Interviewer: Which surface of the target does this nanobody cover?

Designer: One face of a helix and the edge of a strand near the C-terminus, on a TonB C-terminal domain-containing protein from Alcaligenaceae. All structures and binding effects here are predictions, so experiments might disagree.

Interviewer: The target sequence is MIKTIATTTLLVAFLGINVAHADTDKNHEQLNQTILECAHAKLHFAYRQDNLKAHYEVLVDDKLQASDAQITHPSGEKAFDQAVIKALKDCPKYPEALRNSRFNGVFKYTR

The starting nanobody is DVQLVESGGGLVNPGGSLRLSCAASGRLSSNSWIGWFRQAPGKEREFVVAISRYGLILDAVSLEGRFTISRDNAKNTVYLQINSLRPEDTAVYYCASADLGPGLNLYSPDNYDYWGQGTLVTVSS

Backbone model:
């Protein structure tokens, strides 16, 4: 269940962007870091471009494995985008919070 | 052991730009990350951005777009470009290193093993 994130967090003052958004942002950042940790060892190399930013979506099944992974906004370097997809699919275990969920994240790289 | 030396701090006008450097020496592993933190007077250290030995970046969402990290592998140096400076950016900026591992939280200063001595950035108000 990786969905468009409801952006409200700690504080209802922010309709989709308030205190609930702040807590959601921190939680999302921690999940993104956990996925980055899993993928880190698999994204070794020198790409030709600086400041690559690949937006992705991963679907996580009931066994905490990636059932699908796609680039939702390409970085501008196809080799980087394909490496991101492979790293996401090769992650041996996703966080429990993502069971049967969809996660939208970003991989950022610079040469 | 790892040694980190920051440089490039100074006094700048609002709207200006500054580039900080973090020169690393010693034994960084393939799992090492170099991160930038800042500490404003009376506040706790705040995560800004970090980069891995392979160029992967982890940044703070609230600061995206004004803070750009880069590296020069030949010089074993990491740079922090700060644009559109505001008075609230006034802080001592630190670089730090951590080895990525199970349960490590790169956003937390407690997980960084080695620290530079800091470089002061002052944005006039």
């Amino acid at each position: 269940m990786i969905k468009t994130i409801a952006t409200t967090t700690l504080l209802v003052a922010f309709l989709g962007i308030n205190v609930a958004h702040a807590d959601t942002d921190k939680n999302h950042e921690q999940l993104n870091q956990t996925i980055l940790e899993c993928a880190h060892a698999k994204l070794h190399f020198a790409y030709r471009q600086d400041n690559l930013k690949a937006h992705y979506e991963v679907l996580v099944d009931d066994k905490l494995q990636a059932s699908d992974a796609q680039i939702t906004h390409p970085s501008g370097e196809k080799a980087f985008d394909q490496a991101v997809i492979k790293a996401l699919k090769d992650c041996p275990k996703y966080p429990e919070a993502l069971r049967n969920s969809r996660f939208n994240g970003v991989f950022k790289y610079t040469r | 052991d790892v040694q980190l030396v920051e440089s490039g701090g100074g006094l700048v006008n609002p709207g200006g730009s500054l580039r900080l450097s973090c020169a690393a020496s010693g034994r960084l592993s393939s799992n090492s990350w170099i991160g930038w933190f800042r500490q404003a007077p009376g506040k706790e250290r705040e995560f800004v951005v970090a980069i891995s030995r392979y160029g992967l970046i982890l940044d703070a969402v609230s600061l995206e777009g004004r803070f750009t990290i880069s590296r020069d592998n030949a010089k074993n140096t990491v740079y922090l470009q700060i644009n559109s400076l505001r008075p609230e950016d006034t802080a001592v900026y630190y670089c730090a290193s951590a080895d990525l591992g199970p349960g490590l939280n790169l956003y937390s200063p407690d997980n960084y093993d080695y620290w530079g001595q800091g470089t002061l950035v002052t944005v006039s108000s």

Numbering is sequential along each chain, with no antibody scheme. How do they meet?

Designer: The binder's CDR2 pairs its backbone with target strand residues K108 and T110. It also joins CDR1 and CDR3 in covering the target helix from E29 to H40.

Interviewer: Does W33E+L100A+L106Y in the binder favour binding or disfavour it?

Designer: It strongly disfavours predicted binding. Binder W33 in CDR1 rests on target L36 and H40, while in CDR3, L100 meets target E37 and H40, and L106 meets target Q33. The mutant has no reliable placement. Losing hydrophobic cover over the helix may matter, but no replacement can be singled out.

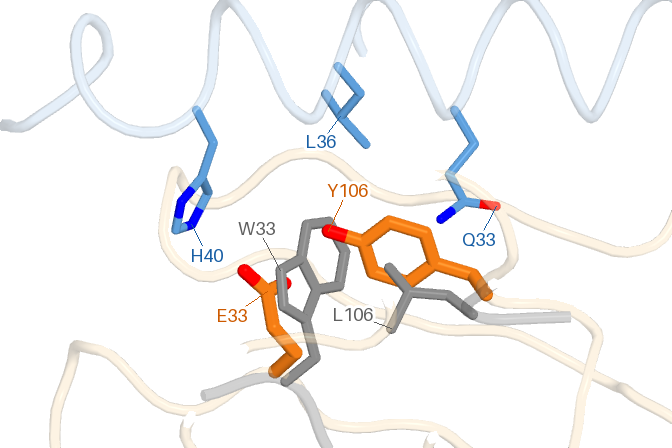
Binder L106Y+W33E overlaid on the earlier pose, old side chains gray and new ones orange, with target Q33, L36 and H40 in blue. Dashes in these pictures mark polar contacts in a single prediction; the text follows the consensus of the predictions, so the two can differ.

Interviewer: I'm tempted to drop Y54K+D59T. Would that mean missing a better binder?

Designer: No, drop it; predicted binding declines sharply. In CDR2, Y54 lies against target H40 and H44, and D59 forms a salt bridge with target K108. The mutant gives up both the ring and the negative charge, and its position becomes uncertain.

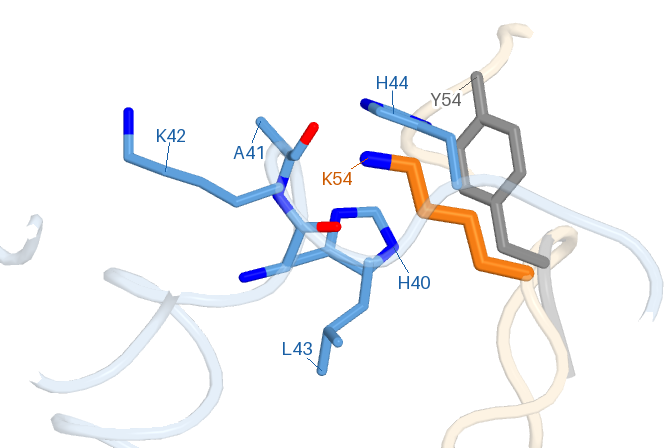
Binder Y54K overlaid on the earlier pose, near target H40, L43 and H44.

Interviewer: Tell me if L104V compromises binding.

Designer: It doesn't; it strengthens predicted binding and becomes the running best. This CDR3 residue hydrogen-bonds to target Q33 through its backbone both before and after, so the contacts don't explain the smaller side chain's advantage.

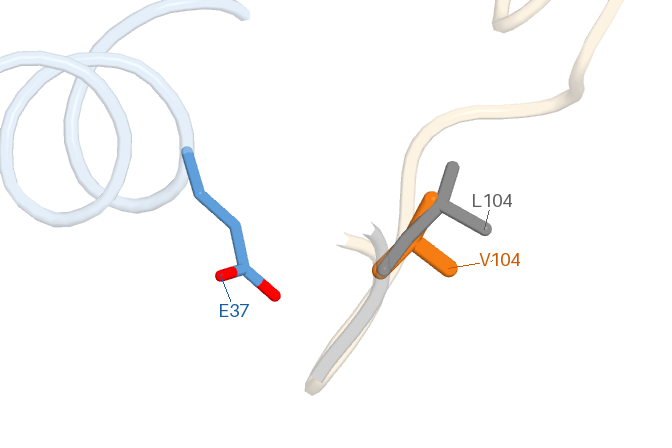
Binder L104V beside target E37.

Interviewer: Is V104Y+Y107K favourable or unfavourable?

Designer: Very unfavourable, as modelled, with no dependable arrangement of the complex. Binder V104 bonds to target Q33, and Y107, also in CDR3, lies across target E29 and Q33. Added bulk at the first position or the missing ring at the second could be responsible.

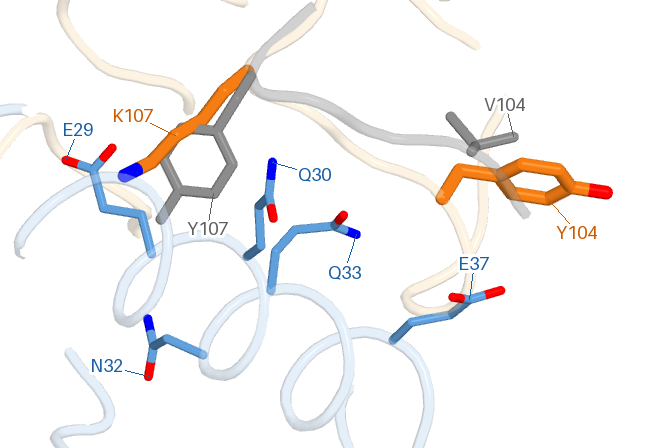
Binder V104Y+Y107K overlaid on the earlier pose, near target E29, Q33 and E37.

Interviewer: Would I miss a better binder by skipping R53S+D113A?

Designer: Yes, keep it; it's predicted to bind better, and both replacements join L104V in the running best. Neither position, in CDR2 and CDR3 respectively, holds a lasting target contact before or after, so the effect is probably indirect. Binder L58 and Y107 gain contact with target N32, and framework V61 with target H28. However, backbone hydrogen bonds to target E29 and E37 disappear, and binder Y107 leaves target Q33.

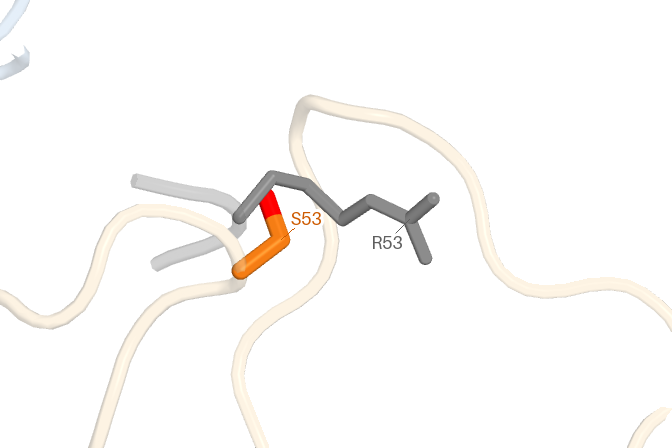
Binder R53S, with no target residue close enough to draw.

Interviewer: Does L56F compromise binding?

Designer: Yes, severely, in the prediction. In CDR2, L56 touches target L43, while phenylalanine also reaches target H40, F107 and Y109. Binder S52 gains a hydrogen bond to target H40 too. These added contacts leave the decline unexplained.

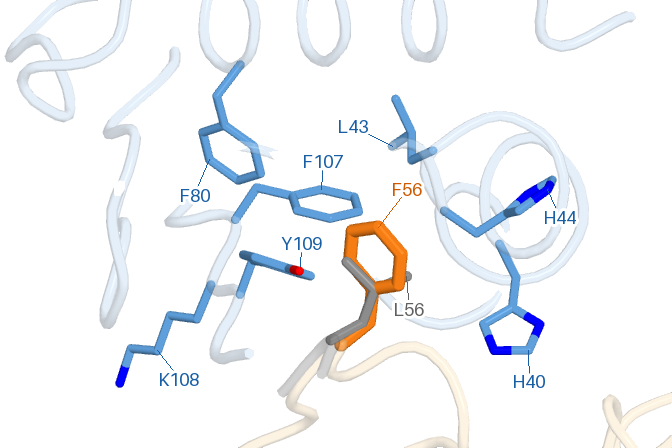
Binder L56F among target H40, L43, F107 and Y109.

Interviewer: Which way does L100H+Y107K move binding?

Designer: Far downward, as computed. Binder L100 covers target L36 and H40, while binder Y107 leans on target E29 and hydrogen-bonds to N32. The mutant can't be placed with confidence. Both mutants containing Y107K fare badly, though neither isolates it.

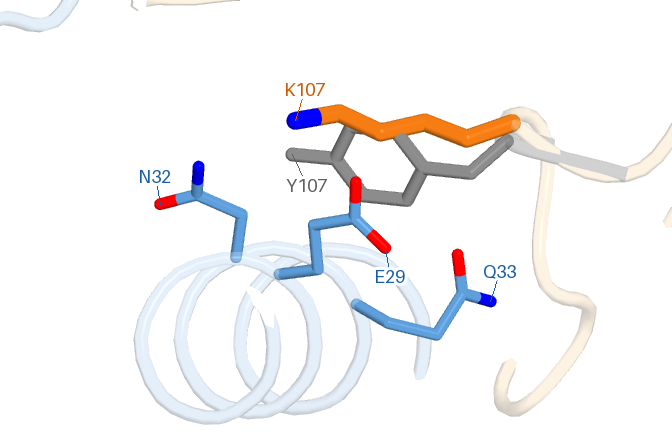
Binder Y107K overlaid on the earlier pose, near target E29, N32 and Q33.

Interviewer: Can I leave Y54K alone off the panel?

Designer: Yes, drop it; predicted binding declines. The tyrosine rests on target H44, whereas lysine lies along target H40 and hydrogen-bonds to its backbone. Binder L58 also loses target N32 and L36, so perhaps the new bond doesn't repay the lost packing.

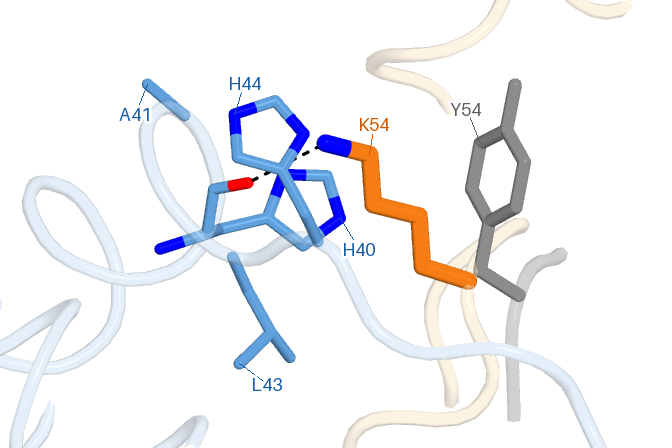
Binder Y54K near target H40, L43 and H44.

Interviewer: Tell me if G55P harms binding.

Designer: Yes, modelled binding suffers greatly, and no trustworthy pose emerges. G55 in CDR2 pairs backbone to backbone with target T110. Proline lacks an amide hydrogen and restricts backbone shape, either of which could spoil that pairing.

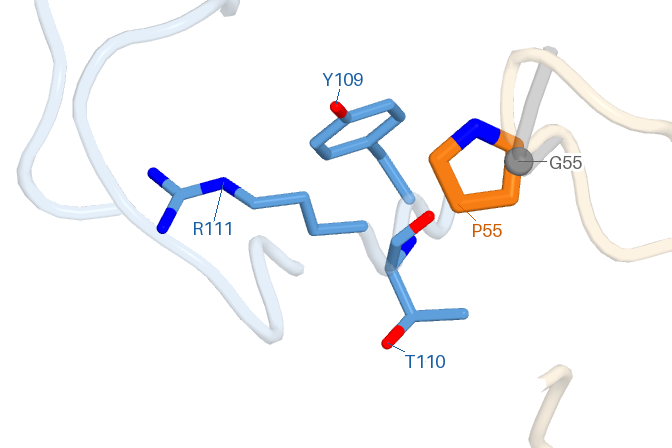
Binder G55P overlaid on the earlier pose, near target Y109, T110 and R111.

Interviewer: Does N31S+D59P+Y107Q help or hinder?

Designer: It heavily hinders predicted binding. Binder N31 in CDR1 only grazes target H40, but binder D59 pairs with target K108, and binder Y107 meets target E29 and N32. The mutant's placement is unresolved. Losing the salt bridge or the ring could contribute, as could proline's rigidity.

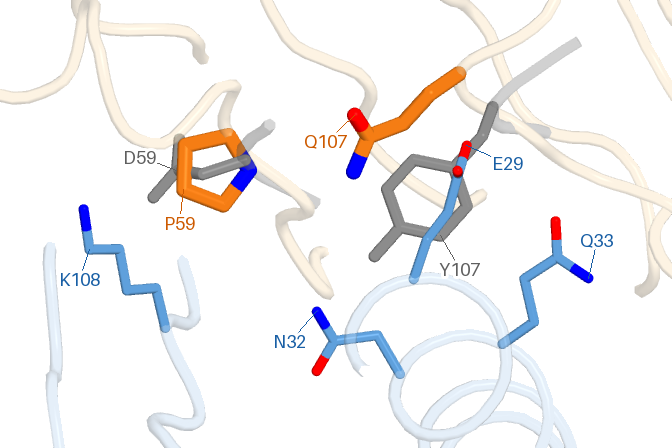
Binder D59P+Y107Q with target E29, N32, Q33 and K108.

Interviewer: I'm inclined to discard I57L+V104A. Would I lose an improvement?

Designer: No, expected binding falls steeply. Both positions keep their backbone bonds, to target K108 and Q33 respectively, but leucine in CDR2 loses isoleucine's contact with target T110. Both replacements remove beta branching, which may help hold these segments in shape.

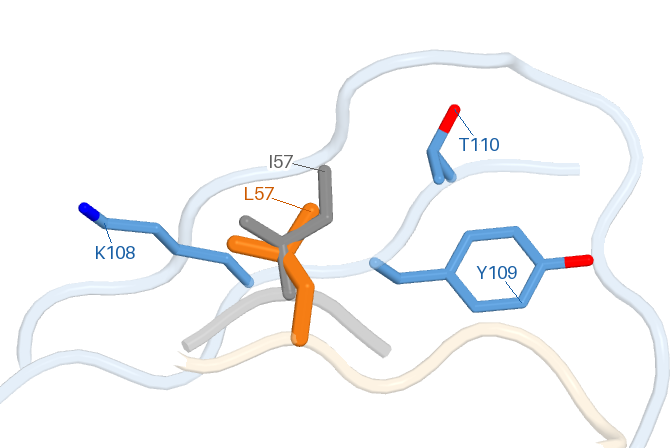
Binder I57L beside target K108, Y109 and T110.

Interviewer: Is binding compromised by D59E?

Designer: Yes, badly, according to the prediction. Glutamate keeps the salt bridge with target K108, while binder L58 loses target N32. The extra methylene may shift CDR2, but the contacts don't account for so large an effect.

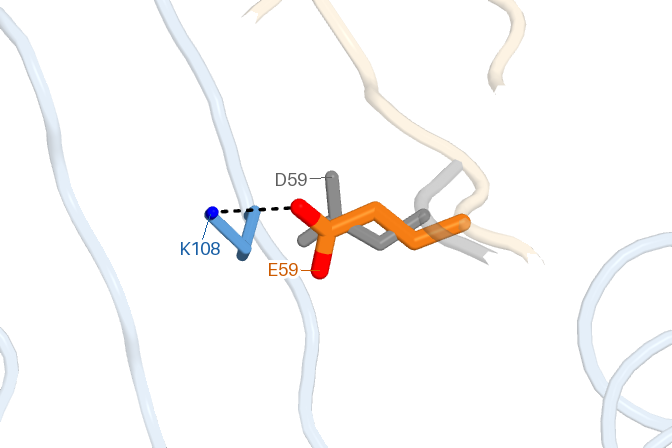
Binder D59E beside target K108.

Interviewer: Does W33V+Y54K+L56F favour binding or disfavour it?

Designer: It favours predicted binding, and all three enter the running best. Binder V33 gives up tryptophan's contact with target L36. Binder F56 now nestles among target L36, A39, H40, L43, F107 and Y109, while binder K54 hydrogen-bonds to the target backbone at H40 and L43. Binder S30 and S52 also bond to target H40.

Y54K and L56F each lower predicted binding alone. Removing the bulky tryptophan may let phenylalanine settle between helix and strand, though no mutant isolates W33V.

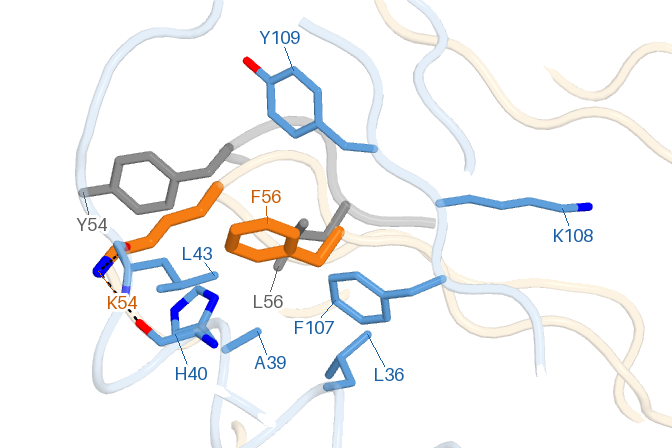
Binder Y54K+L56F among target L36, A39, H40, L43, F107 and Y109.

Interviewer: Would dropping L106F+Y107Q cost me a better binder?

Designer: No, computed binding is much weaker. Binder F106 keeps leucine's hold on target Q33 and adds L36, but binder Q107 only brushes target E29, where tyrosine sits firmly. The lost ring may outweigh the added one.

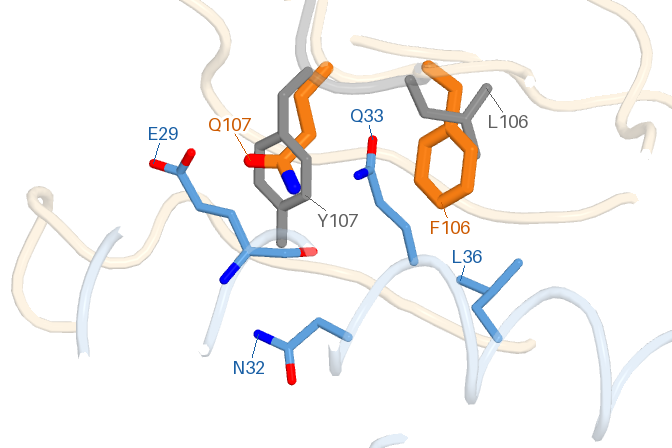
Binder L106F+Y107Q near target E29, Q33 and L36.

Interviewer: Tell me if L106T weakens binding.

Designer: No, predicted binding is about the same, and the running best keeps leucine. Threonine retains the backbone bond to target Q33 and trades packing there for another hydrogen bond, apparently an even exchange.

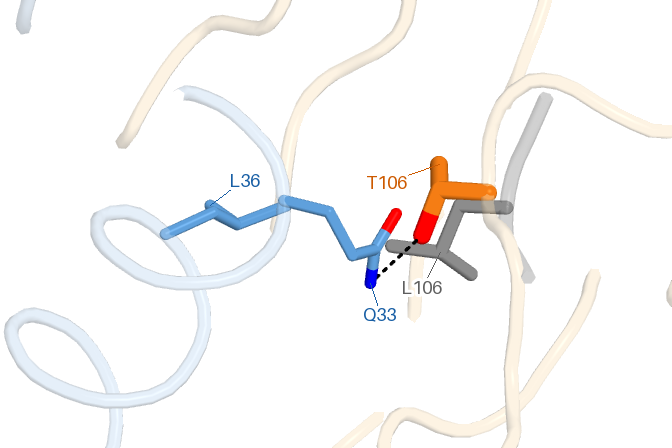
Binder L106T beside target Q33 and L36.

Interviewer: Does Y107T work for binding or against it?

Designer: Against it, as modelled. Tyrosine rests on target E29, while threonine scarcely reaches that residue or target Q33. It is probably too short to cover this part of the helix.

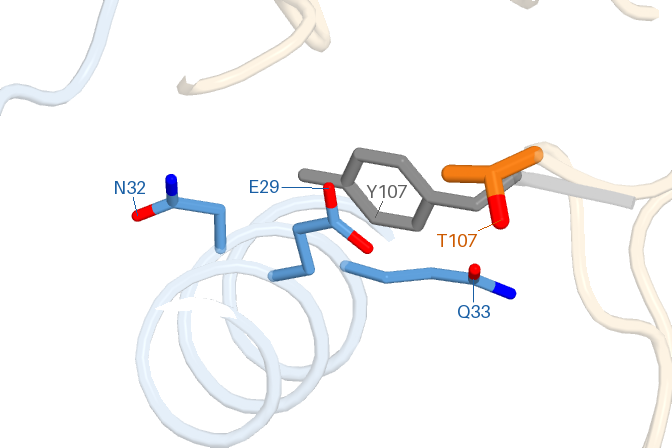
Binder Y107T near target E29, N32 and Q33.

Interviewer: Suppose I omit F56W+Y107W. Do I miss a better binder?

Designer: No, predicted binding drops a long way. Binder W56 keeps phenylalanine's partners and adds target F80, and binder W107 still meets target E29. But framework V61 loses target H28 and E29, suggesting that one or both larger rings displace the binder.

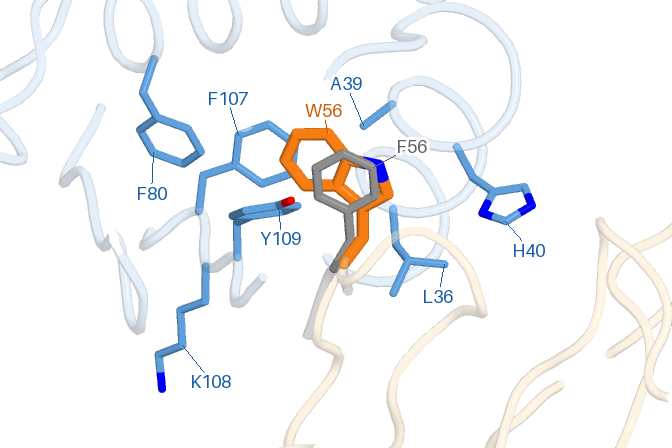
Binder F56W among target L36, H40, F80, F107 and Y109.

Interviewer: Which design comes out best overall?

Designer: The one carrying W33V+R53S+Y54K+L56F+L104V+D113A, predicted to bind far better than the start: DVQLVESGGGLVNPGGSLRLSCAASGRLSSNSVIGWFRQAPGKEREFVVAISSKGFILDAVSLEGRFTISRDNAKNTVYLQINSLRPEDTAVYYCASADLGPGVNLYSPDNYAYWGQGTLVTVSS

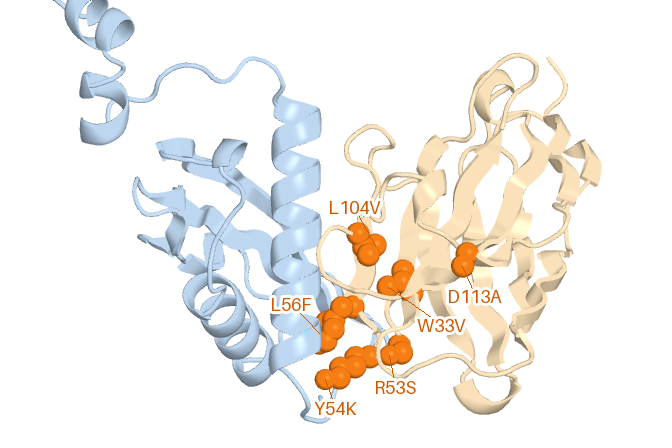
The whole final complex, target pale blue and binder pale orange, with side chains that differ from the start as orange spheres.

Interviewer: What does this target want from a binder?

Designer: Along the strand, the predictions favour binder G55 and I57 for backbone pairing, and the short acid D59 against target K108. Between strand and helix, they favour binder F56, with K54 bonding to the target backbone, when both accompany the small V33.

On the helix, they favour keeping binder L100 over target L36 and H40, and binder Y107 on target E29. The binder's backbone holds target Q33 at 104, where valine beats leucine, and at 106, where leucine or threonine serves. R53S+D113A helps as a pair without steady contact.

They argue against proline in the paired strand, a longer acid at binder 59, a small residue at binder 107, tryptophans at both 56 and 107, and either Y54K or L56F on its own.